Designing an antibody against a DUF86 domain-containing protein

An arginine on a helix of the target, a DUF86 domain-containing protein from Bacteroidales, lay where all three heavy-chain binding loops of the starting antibody Fv met. All structures and binding effects described here were predicted by a model, and experiments might show something different.

Target sequence: MTEYTSSNRIVGTLIQIKEAIKQLQDWNRDVQVVDDYYSTPEGMKNLAASCMLIEAIGEGVKQIDRLTQSRLLIERPEIPWQDVIGIRNHIAHGYFNIDGDIVLDVIKNNLDDLLAAIEYFIAKF

Starting design: VH: QVQLQQSGPRLVRPSQTLSLTCAISGDSITNEFSFWSWIRQSPSRGLEWLGRTSLSKVPINDYAVSVKSRITVNPDTSRNQFTLQLNSVTPEDTALYYCARYSLDILGFDIWGQGTLVTVSS VL: QSALTQPASVSGSPGQSITISCTGTSSDTDIIDDVSWYQQHPDKAPKVLLYEATERPSGVSSRFSGSKSGNTASLTISGLQAEDQADYHCSSFADSKTDVFGGGTKLTVL

Here is the predicted structure of the unmutated complex.
Amino acid sequence: MTEYTSSNRIVGTLIQIKEAIKQLQDWNRDVQVVDDYYSTPEGMKNLAASCMLIEAIGEGVKQIDRLTQSRLLIERPEIPWQDVIGIRNHIAHGYFNIDGDIVLDVIKNNLDDLLAAIEYFIAKF
Amino acid sequence: QVQLQQSGPRLVRPSQTLSLTCAISGDSITNEFSFWSWIRQSPSRGLEWLGRTSLSKVPINDYAVSVKSRITVNPDTSRNQFTLQLNSVTPEDTALYYCARYSLDILGFDIWGQGTLVTVSS
Amino acid sequence: QSALTQPASVSGSPGQSITISCTGTSSDTDIIDDVSWYQQHPDKAPKVLLYEATERPSGVSSRFSGSKSGNTASLTISGLQAEDQADYHCSSFADSKTDVFGGGTKLTVL
């Protein structure tokens, strides 16, 4: 009987990433243009919270890459994994300088493919 | 039950290519949870990881920076084995060479070959 | 220089406990999270003792235990026996997609 202690850590992290992606999609369902983030205090709060989830997703993916020695991520090469892992360097230029255009682009154009990849990885376990 | 059996020459002249073979029994070289690795040991450097290969849906080869320009690790699925080729050897490459399985189940080297002492000398 | 640092030697008397350290450098802050430990007797291949810093494979004596604190992983051997005289190595996967080993520690049982 084989016991996969590292597999439990891998699956747990993958599920957290999946839940974070879904939450990010839900929070931003009604965001259409970048000014939706900046025009109200609630929009600005949403931008900050969304940035935090995007960073958490990046860190989770980095952990998956370390635990699997890149065996998992390489199976879905259509995802730019190095950009995902390093995303905070593209969206925040300090504590108070969040690039809302990049955040919106990530949410509108990248999350569906990322979610599909994460679900593919979860199904392998 | 998994075993790694090494073979290859004990003496190699400077500037030639060092070539070693590691045969796998009880596991498959295509196991998606394993990396097939070469590690060497000398009194001056201790254990030194050289490189690895892994075959599953997408092949992986990774090499230590110190030897990256000279090393190749080649899998052979038909014989269930993998080889080390280290080009342009010098006496500094004299070492005890091991192959080892790195298991993703434990994030570590759980099966080792018996070792092959290779001397690089004129 | 290895990214993992070990003392060159340690010694102890039968029945004592001894600890061998494995300390990471600052360039890879996660390097000690998944340290593995290997025992190597003279003229023998290394054998895995611990993985993921603290986990013990089936068949390895409970006298071998692992811990980590800060930037240091530790192997502790309790109830030291003559057969424990060997070299001990730590290893981890580095950010550069390479495995690294510490310099090794020779344990002498007095």
């Amino acid at each position: 009987m084989t016991e996969y202690t590292s597999s439990n850590r891998i699956v747990g992290t993958l599920i957290q990433i999946k839940e974070a992606i879904k939450q990010l999609q839900d929070w931003n369902r009604d965001v259409q243009v970048v000014d939706d983030y900046y025009s109200t205090p609630e929009g600005m709060k949403n931008l900050a919270a969304s940035c935090m989830l995007i960073e958490a997703i990046g860190e989770g993916v980095k952990q998956i890459d370390r635990l699997t020695q890149s065996r998992l991520l390489i199976e879905r090469p259509e995802i730019p994994w190095q950009d995902v892992i390093g995303i905070r360097n593209h969206i925040a230029h300090g504590y108070f300088n969040i690039d809302g255009d990049i955040v919106l682009d990530v949410i509108k154009n990248n999350l569906d493919d990322l979610l599909a990849a994460i679900e593919y990885f979860i199904a392998k376990f | 039950q998994v075993q790694l059996q090494q073979s290859g020459p004990r003496l190699v002249r400077p500037s030639q290519t060092l070539s070693l073979t590691c045969a796998i029994s009880g596991d498959s070289i295509t196991n998606e949870f394993s990396f097939w690795s070469w590690i060497r040991q000398s009194p001056s450097r201790g254990l030194e990881w050289l490189g690895r290969t892994s075959l599953s849906k997408v092949p992986i080869n990774d090499y230590a920076v110190s030897v990256k320009s000279r090393i190749t690790v080649n899998p052979d699925t038909s014989r269930n084995q993998f080889t080390l080729q280290l080009n342009s050897v010098t006496p500094e490459d004299t070492a005890l060479y091991y192959c080892a399985r790195y298991s993703l189940d434990i994030l570590g080297f759980d099966i080792w070959g018996q070792g092959t002492l290779v001397t690089v000398s004129s | 220089q290895s990214a993992l640092t070990q003392p060159a030697s340690v010694s102890g008397s039968p029945g004592q406990s001894i600890t061998i350290s494995c300390t990471g450098t600052s360039s890879d802050t996660d390097i000690i999270d998944d340290v593995s430990w290997y025992q190597q007797h003279p003229d023998k291949a290394p054998k895995v003792l611990l993985y993921e810093a603290t986990e013990r494979p089936s068949g390895v004596s409970s006298r071998f235990s692992g811990s980590k604190s800060g930037n240091t992983a530790s192997l502790t051997i309790s109830g030291l026996q003559a057969e424990d005289q060997a070299d001990y190595h730590c290893s981890s996967f580095a950010d550069s997609k390479t495995d690294v080993f510490g310099g090794g520690t020779k344990l002498t049982v007095l």

Numbering runs sequentially along each chain. That arginine was target R71. Both antibody chains reached nearby target Q69, while light-chain acids paired with target R66 and R9.

With heavy-chain D105V in place, predicted binding stayed level. This CDR-H3 aspartate had only brushed target T5 and S6, and valine merely grazed target Y4, S6 and S7, so there seemed little to lose or gain. The starting design remained the running best.

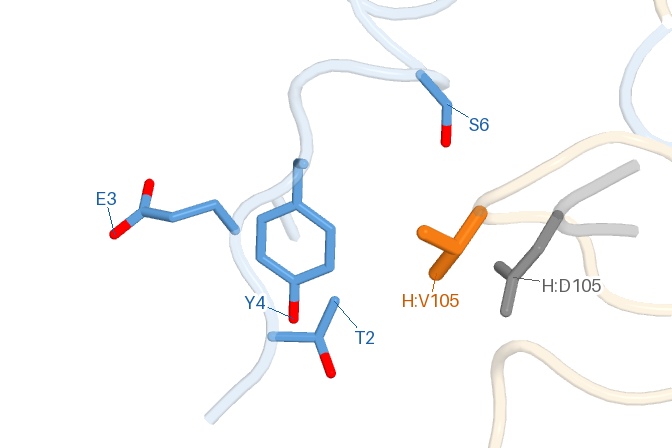
Heavy-chain D105V is shown with the old side chain gray, the new one orange, and target T2, E3, Y4 and S6 blue. Dashes in these pictures mark polar contacts in a single prediction; the text follows the consensus of the predictions, so the two can differ.

Engineered into the running best, light-chain F93P+D95N+K97T preserved predicted binding and was not kept. In CDR-L3, proline retained the backbone hydrogen bond to target R66 but lost the aromatic ring's packing against target Q69. Asparagine traded a salt bridge with target R66 for a backbone hydrogen bond to Q69, and light-chain position 97 stayed peripheral. New packing elsewhere may have offset the losses.

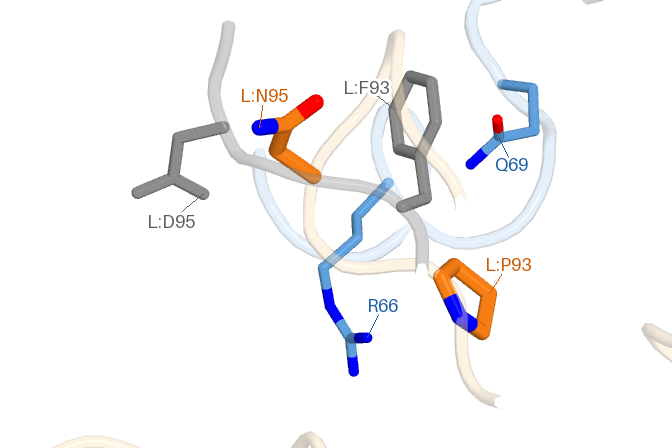
Light-chain F93P and D95N are shown with target R66 and Q69.

Benchmarked against the running best, heavy-chain S56W ranked lower for predicted binding. The CDR-H2 serine had hydrogen-bonded to target R71. The mutant could not be placed reliably, so crowding by the large indole is only an inference.

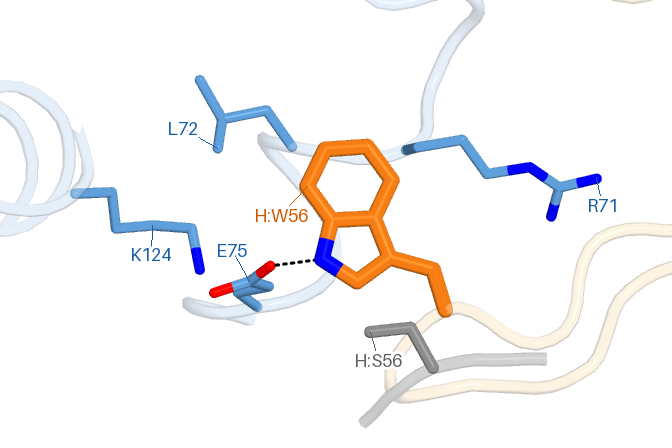
Heavy-chain S56W is shown with target R71, L72, E75 and K124.

With heavy-chain L55D+D105G and light-chain F93L in place, modelled binding held steady, and the edits were dropped. Heavy-chain position 55 lost its faint contact with target R71, while glycine formed a main-chain hydrogen bond with target S7. The light-chain leucine lay against target R66 and Q69 without the earlier backbone bond to R66.

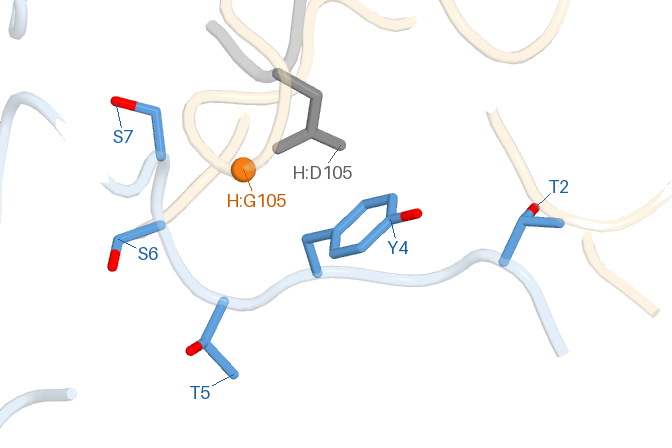
Heavy-chain D105G is shown with target T2, Y4, T5, S6 and S7.

Introduced alone, light-chain D95Q preserved computed binding and was set aside. Neutral glutamine gave up the salt bridge to target R66, and those made by light-chain D28 and D34 also disappeared. These charge pairs apparently added little net benefit, as often happens when water competes for them.

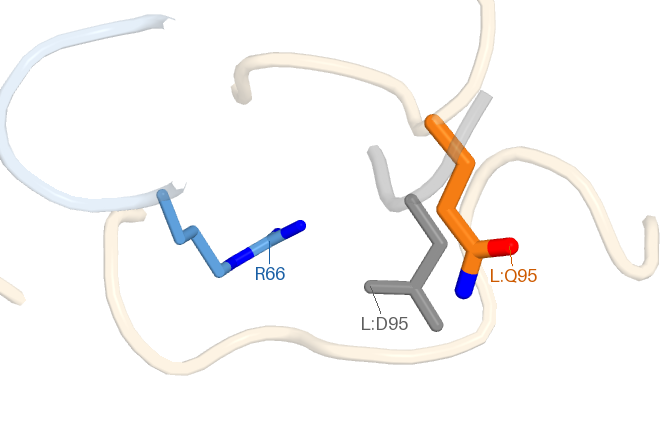
Light-chain D95Q is shown with target R66.

Compared with the running best, heavy-chain F35M+L104I+D105G ranked lower for predicted binding. Methionine kept the packing against target Q69 and R71, and glycine made only glancing contact. The leucine had covered target T68, Q69 and R71, whereas isoleucine, which branches nearer the backbone, reached only T68. That shrunken contact was a plausible cause, though never tested separately.

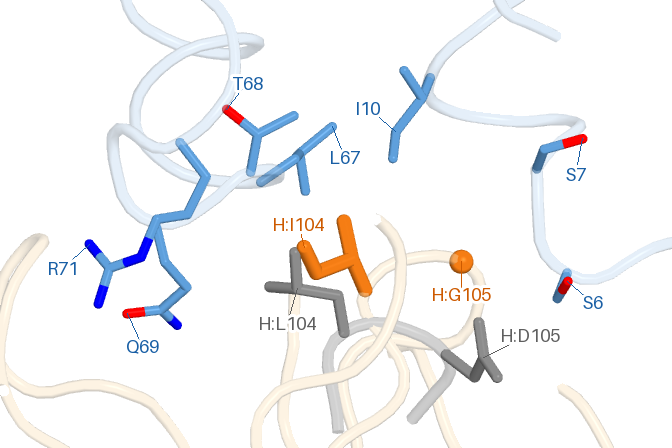
Heavy-chain L104I and D105G are shown with target S6, S7, T68, Q69 and R71.

With light-chain T29V+F93Y+D95N in place, predicted binding rose, and this mutant became the running best. Light-chain position 29 had no lasting target contact before or after. Tyrosine kept phenylalanine's backbone bond to target R66 and its packing against Q69, while asparagine lost the R66 salt bridge. Elsewhere, light-chain E52 gained contact with target Y4 and heavy-chain V58 with target E75, as light-chain D28 and D34 lost their salt bridges. The local contacts did not explain the gain, and no single edit could be credited.

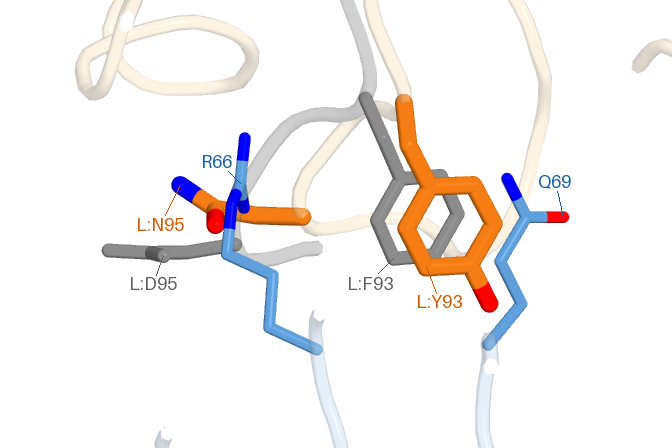
Light-chain F93Y and D95N are shown with target R66 and Q69.

Engineered into that design, heavy-chain S56G tightened predicted binding and was carried forward. The serine had by then been hydrogen-bonding to target E75, whereas glycine only skimmed target R71. However, heavy-chain K57 now rested against target E75, and heavy-chain E32 gained a backbone bond to target R71. Together with the tryptophan result, this suggested that room or flexibility mattered more here than a hydroxyl.

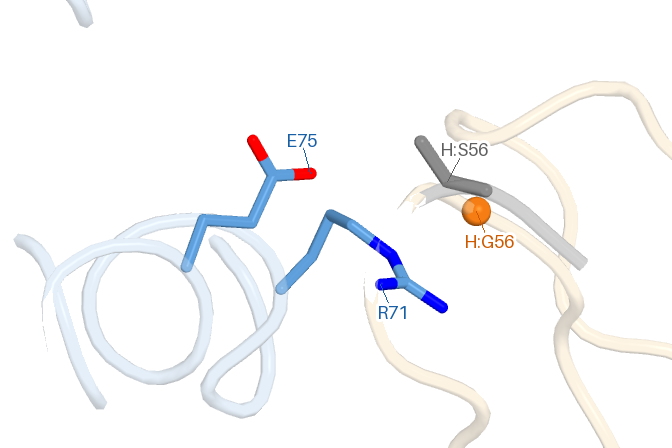
Heavy-chain S56G is shown with target R71 and E75.

Benchmarked against the new running best, light-chain D99I ranked higher for predicted binding and was also kept. Both side chains at this CDR-L3 position hardly reached target Q69, so the contacts offered no explanation. Removing a charge may have lowered the cost of shedding water near the interface.

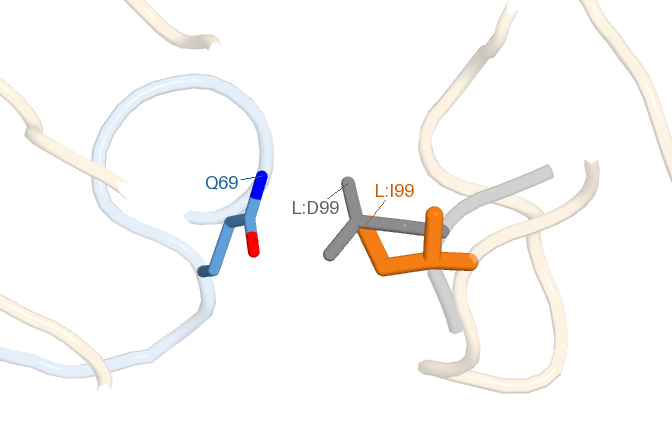
Light-chain D99I is shown with target Q69.

With heavy-chain S54T in place, modelled binding fell. This CDR-H2 serine had held target R71 through backbone and side-chain hydrogen bonds. Threonine lost them despite keeping a hydroxyl, and heavy-chain L104 also left the arginine. The added methyl probably disturbed a close fit, a loss that a new salt bridge from heavy-chain E32 to target R71 did not make up for.

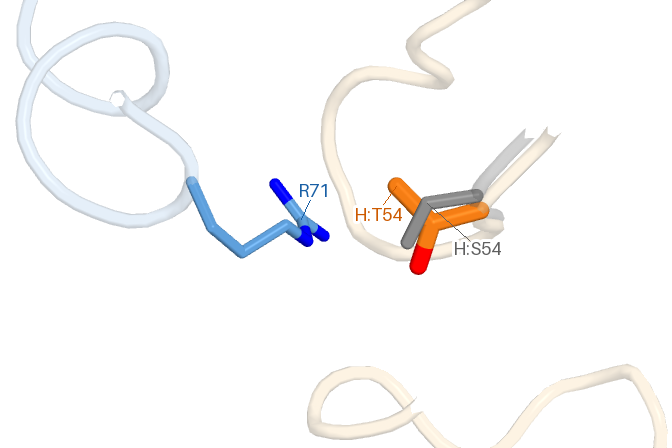
Heavy-chain S54T is shown with target R71.

Built into the running best, heavy-chain D105G preserved predicted binding and was not adopted. The aspartate had by now acquired hydrogen bonds to target S6 and S7. Glycine made backbone bonds to target E3 and T5 instead, suggesting that the target's N-terminal stretch could be held in more than one way.

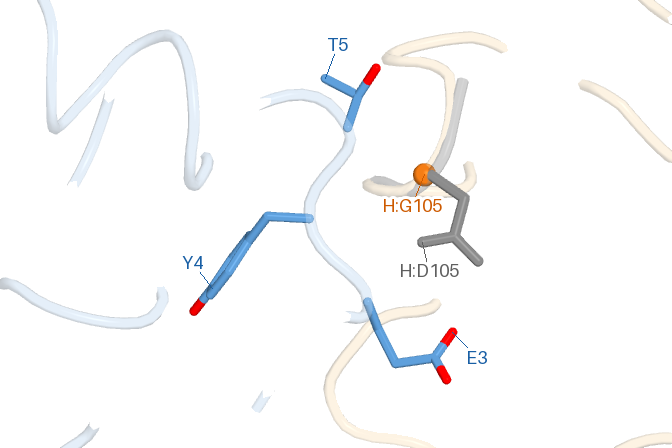
Heavy-chain D105G is shown with target E3, Y4 and T5, with the old binder laid onto the new pose.

Set against the running best, heavy-chain S54M with light-chain D34E+E55D ranked far lower for predicted binding. Methionine replaced the hydrogen bonds to target R71 with simple packing. The longer light-chain E34 touched target R66 without the salt bridge aspartate had been making, and the shorter light-chain D55 no longer reached target Y4. Each edit gave something up, so the damage may have been shared.

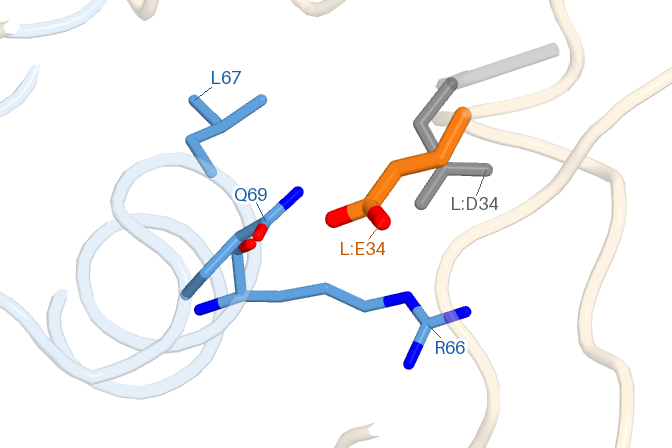
Light-chain D34E is shown with target R66, L67 and Q69.

With heavy-chain E32D+F35T+D105L in place, computed binding fell sharply. In CDR-H1, aspartate kept the salt bridge to target K124 but lost the backbone bond to R71, and threonine met target R71 where phenylalanine had covered Q69. Leucine exchanged the hydrogen bonds to target S6 and S7 for packing against F125. Heavy-chain S54 and V58 also lost backbone bonds to target R71, suggesting wider disruption around that arginine.

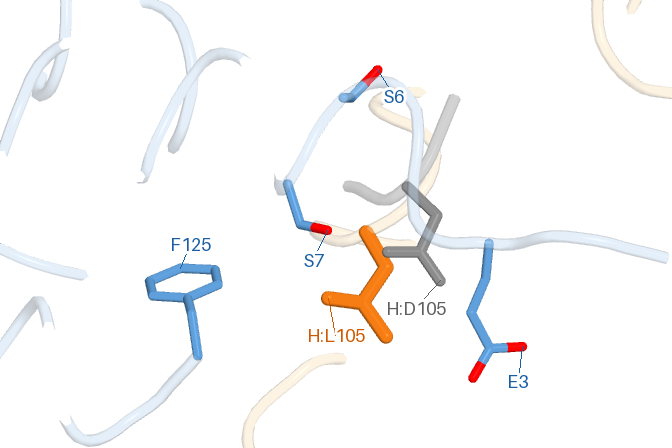
Heavy-chain D105L is shown with target E3, S6, S7 and F125.

Engineered into the running best, heavy-chain Y102R+D105G with light-chain Y93F greatly loosened predicted binding and left no dependable model of the complex. Heavy-chain Y102 had both packed against and hydrogen-bonded to target Q69, while light-chain Y93 had lain against target R66 and Q69. Since the glycine edit alone had been tolerated, suspicion fell on the tyrosine replacements, particularly the one bringing positive charge toward an arginine-rich surface.

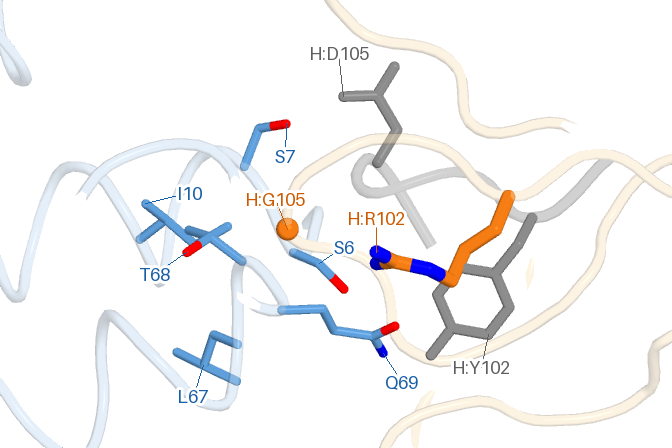
Heavy-chain Y102R and D105G are laid onto the earlier design's pose, with target S6, S7, I10, L67, T68 and Q69.

Benchmarked against the running best, heavy-chain R52V+K57Y with light-chain E55Y ranked far lower for predicted binding. Heavy-chain R52 had hydrogen-bonded to target Q69, heavy-chain K57 had lain against target E75, and light-chain E55 against target Y4. A valine side chain cannot hydrogen-bond, and tyrosine lacks lysine's charge attraction to glutamate. The mutant's placement was too uncertain to tell which edit mattered.

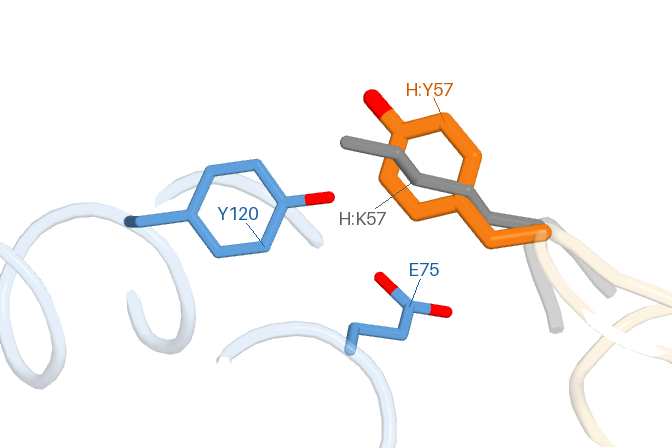
Heavy-chain K57Y is laid onto the earlier design's pose, with target E75 and Y120.

With heavy-chain D105Y in place, predicted binding fell, and the edit was not kept. Tyrosine gave up the CDR-H3 aspartate's hydrogen bonds to target S6 and S7 for a backbone bond to target T5. Heavy-chain F33 shifted from target F125 to target E3 and Y4, heavy-chain L107 left target S6, and heavy-chain E32 lost its salt bridge to target K124. Glycine had brought a similar rearrangement at no predicted cost, so these contacts did not fully explain the drop. The bulky ring may have been harder to accommodate beside the target's N-terminal stretch.

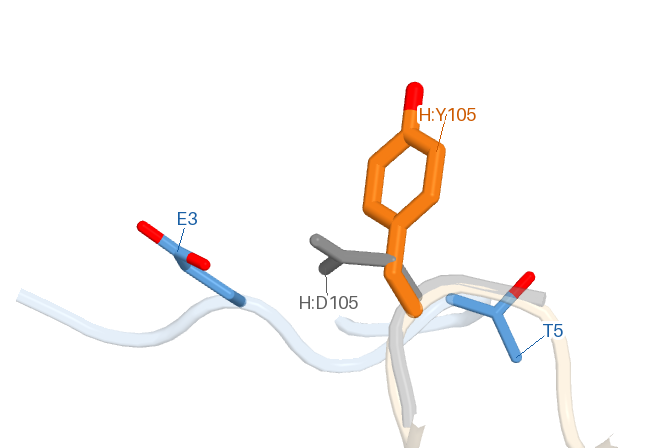
Heavy-chain D105Y is shown with target E3 and T5, with the old binder laid onto the new pose.

The overall best design carried heavy-chain S56G and light-chain T29V+F93Y+D95N+D99I. It ranked far above the start for predicted binding, and its interface was modelled with confidence.

Final design: VH: QVQLQQSGPRLVRPSQTLSLTCAISGDSITNEFSFWSWIRQSPSRGLEWLGRTSLGKVPINDYAVSVKSRITVNPDTSRNQFTLQLNSVTPEDTALYYCARYSLDILGFDIWGQGTLVTVSS VL: QSALTQPASVSGSPGQSITISCTGTSSDVDIIDDVSWYQQHPDKAPKVLLYEATERPSGVSSRFSGSKSGNTASLTISGLQAEDQADYHCSSYANSKTIVFGGGTKLTVL

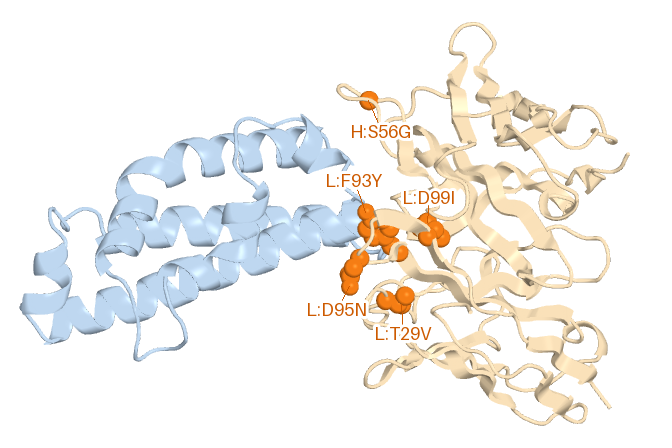
The final complex is shown with the target pale blue, the binder pale orange, and side chains that differ from the start as orange spheres.

The predictions favored a binder that held target R71 and Q69 through closely fitted hydrogen bonds surrounded by packing. Around target R71, that meant a small serine at heavy-chain 54, glycine at 56, backbone bonds involving heavy-chain E32 and V58, and aliphatic cover from heavy-chain I60 and L104. Around target Q69, it meant hydrogen-bonding heavy-chain R52 and Y102, with aromatic heavy-chain F35 and light-chain Y93, although these were edited only in combinations. At the margins, light-chain D34 paired with target R66, and heavy-chain D105 joined light-chain E52 and E55 in meeting the target's N-terminal stretch.

The predictions also favored isoleucine over aspartate at light-chain 99 and required no charge at light-chain 95. They argued against enlarging heavy-chain 54 or 56, against a bulky ring at heavy-chain 105, and against combinations that stripped away the partners of target Q69 and R71.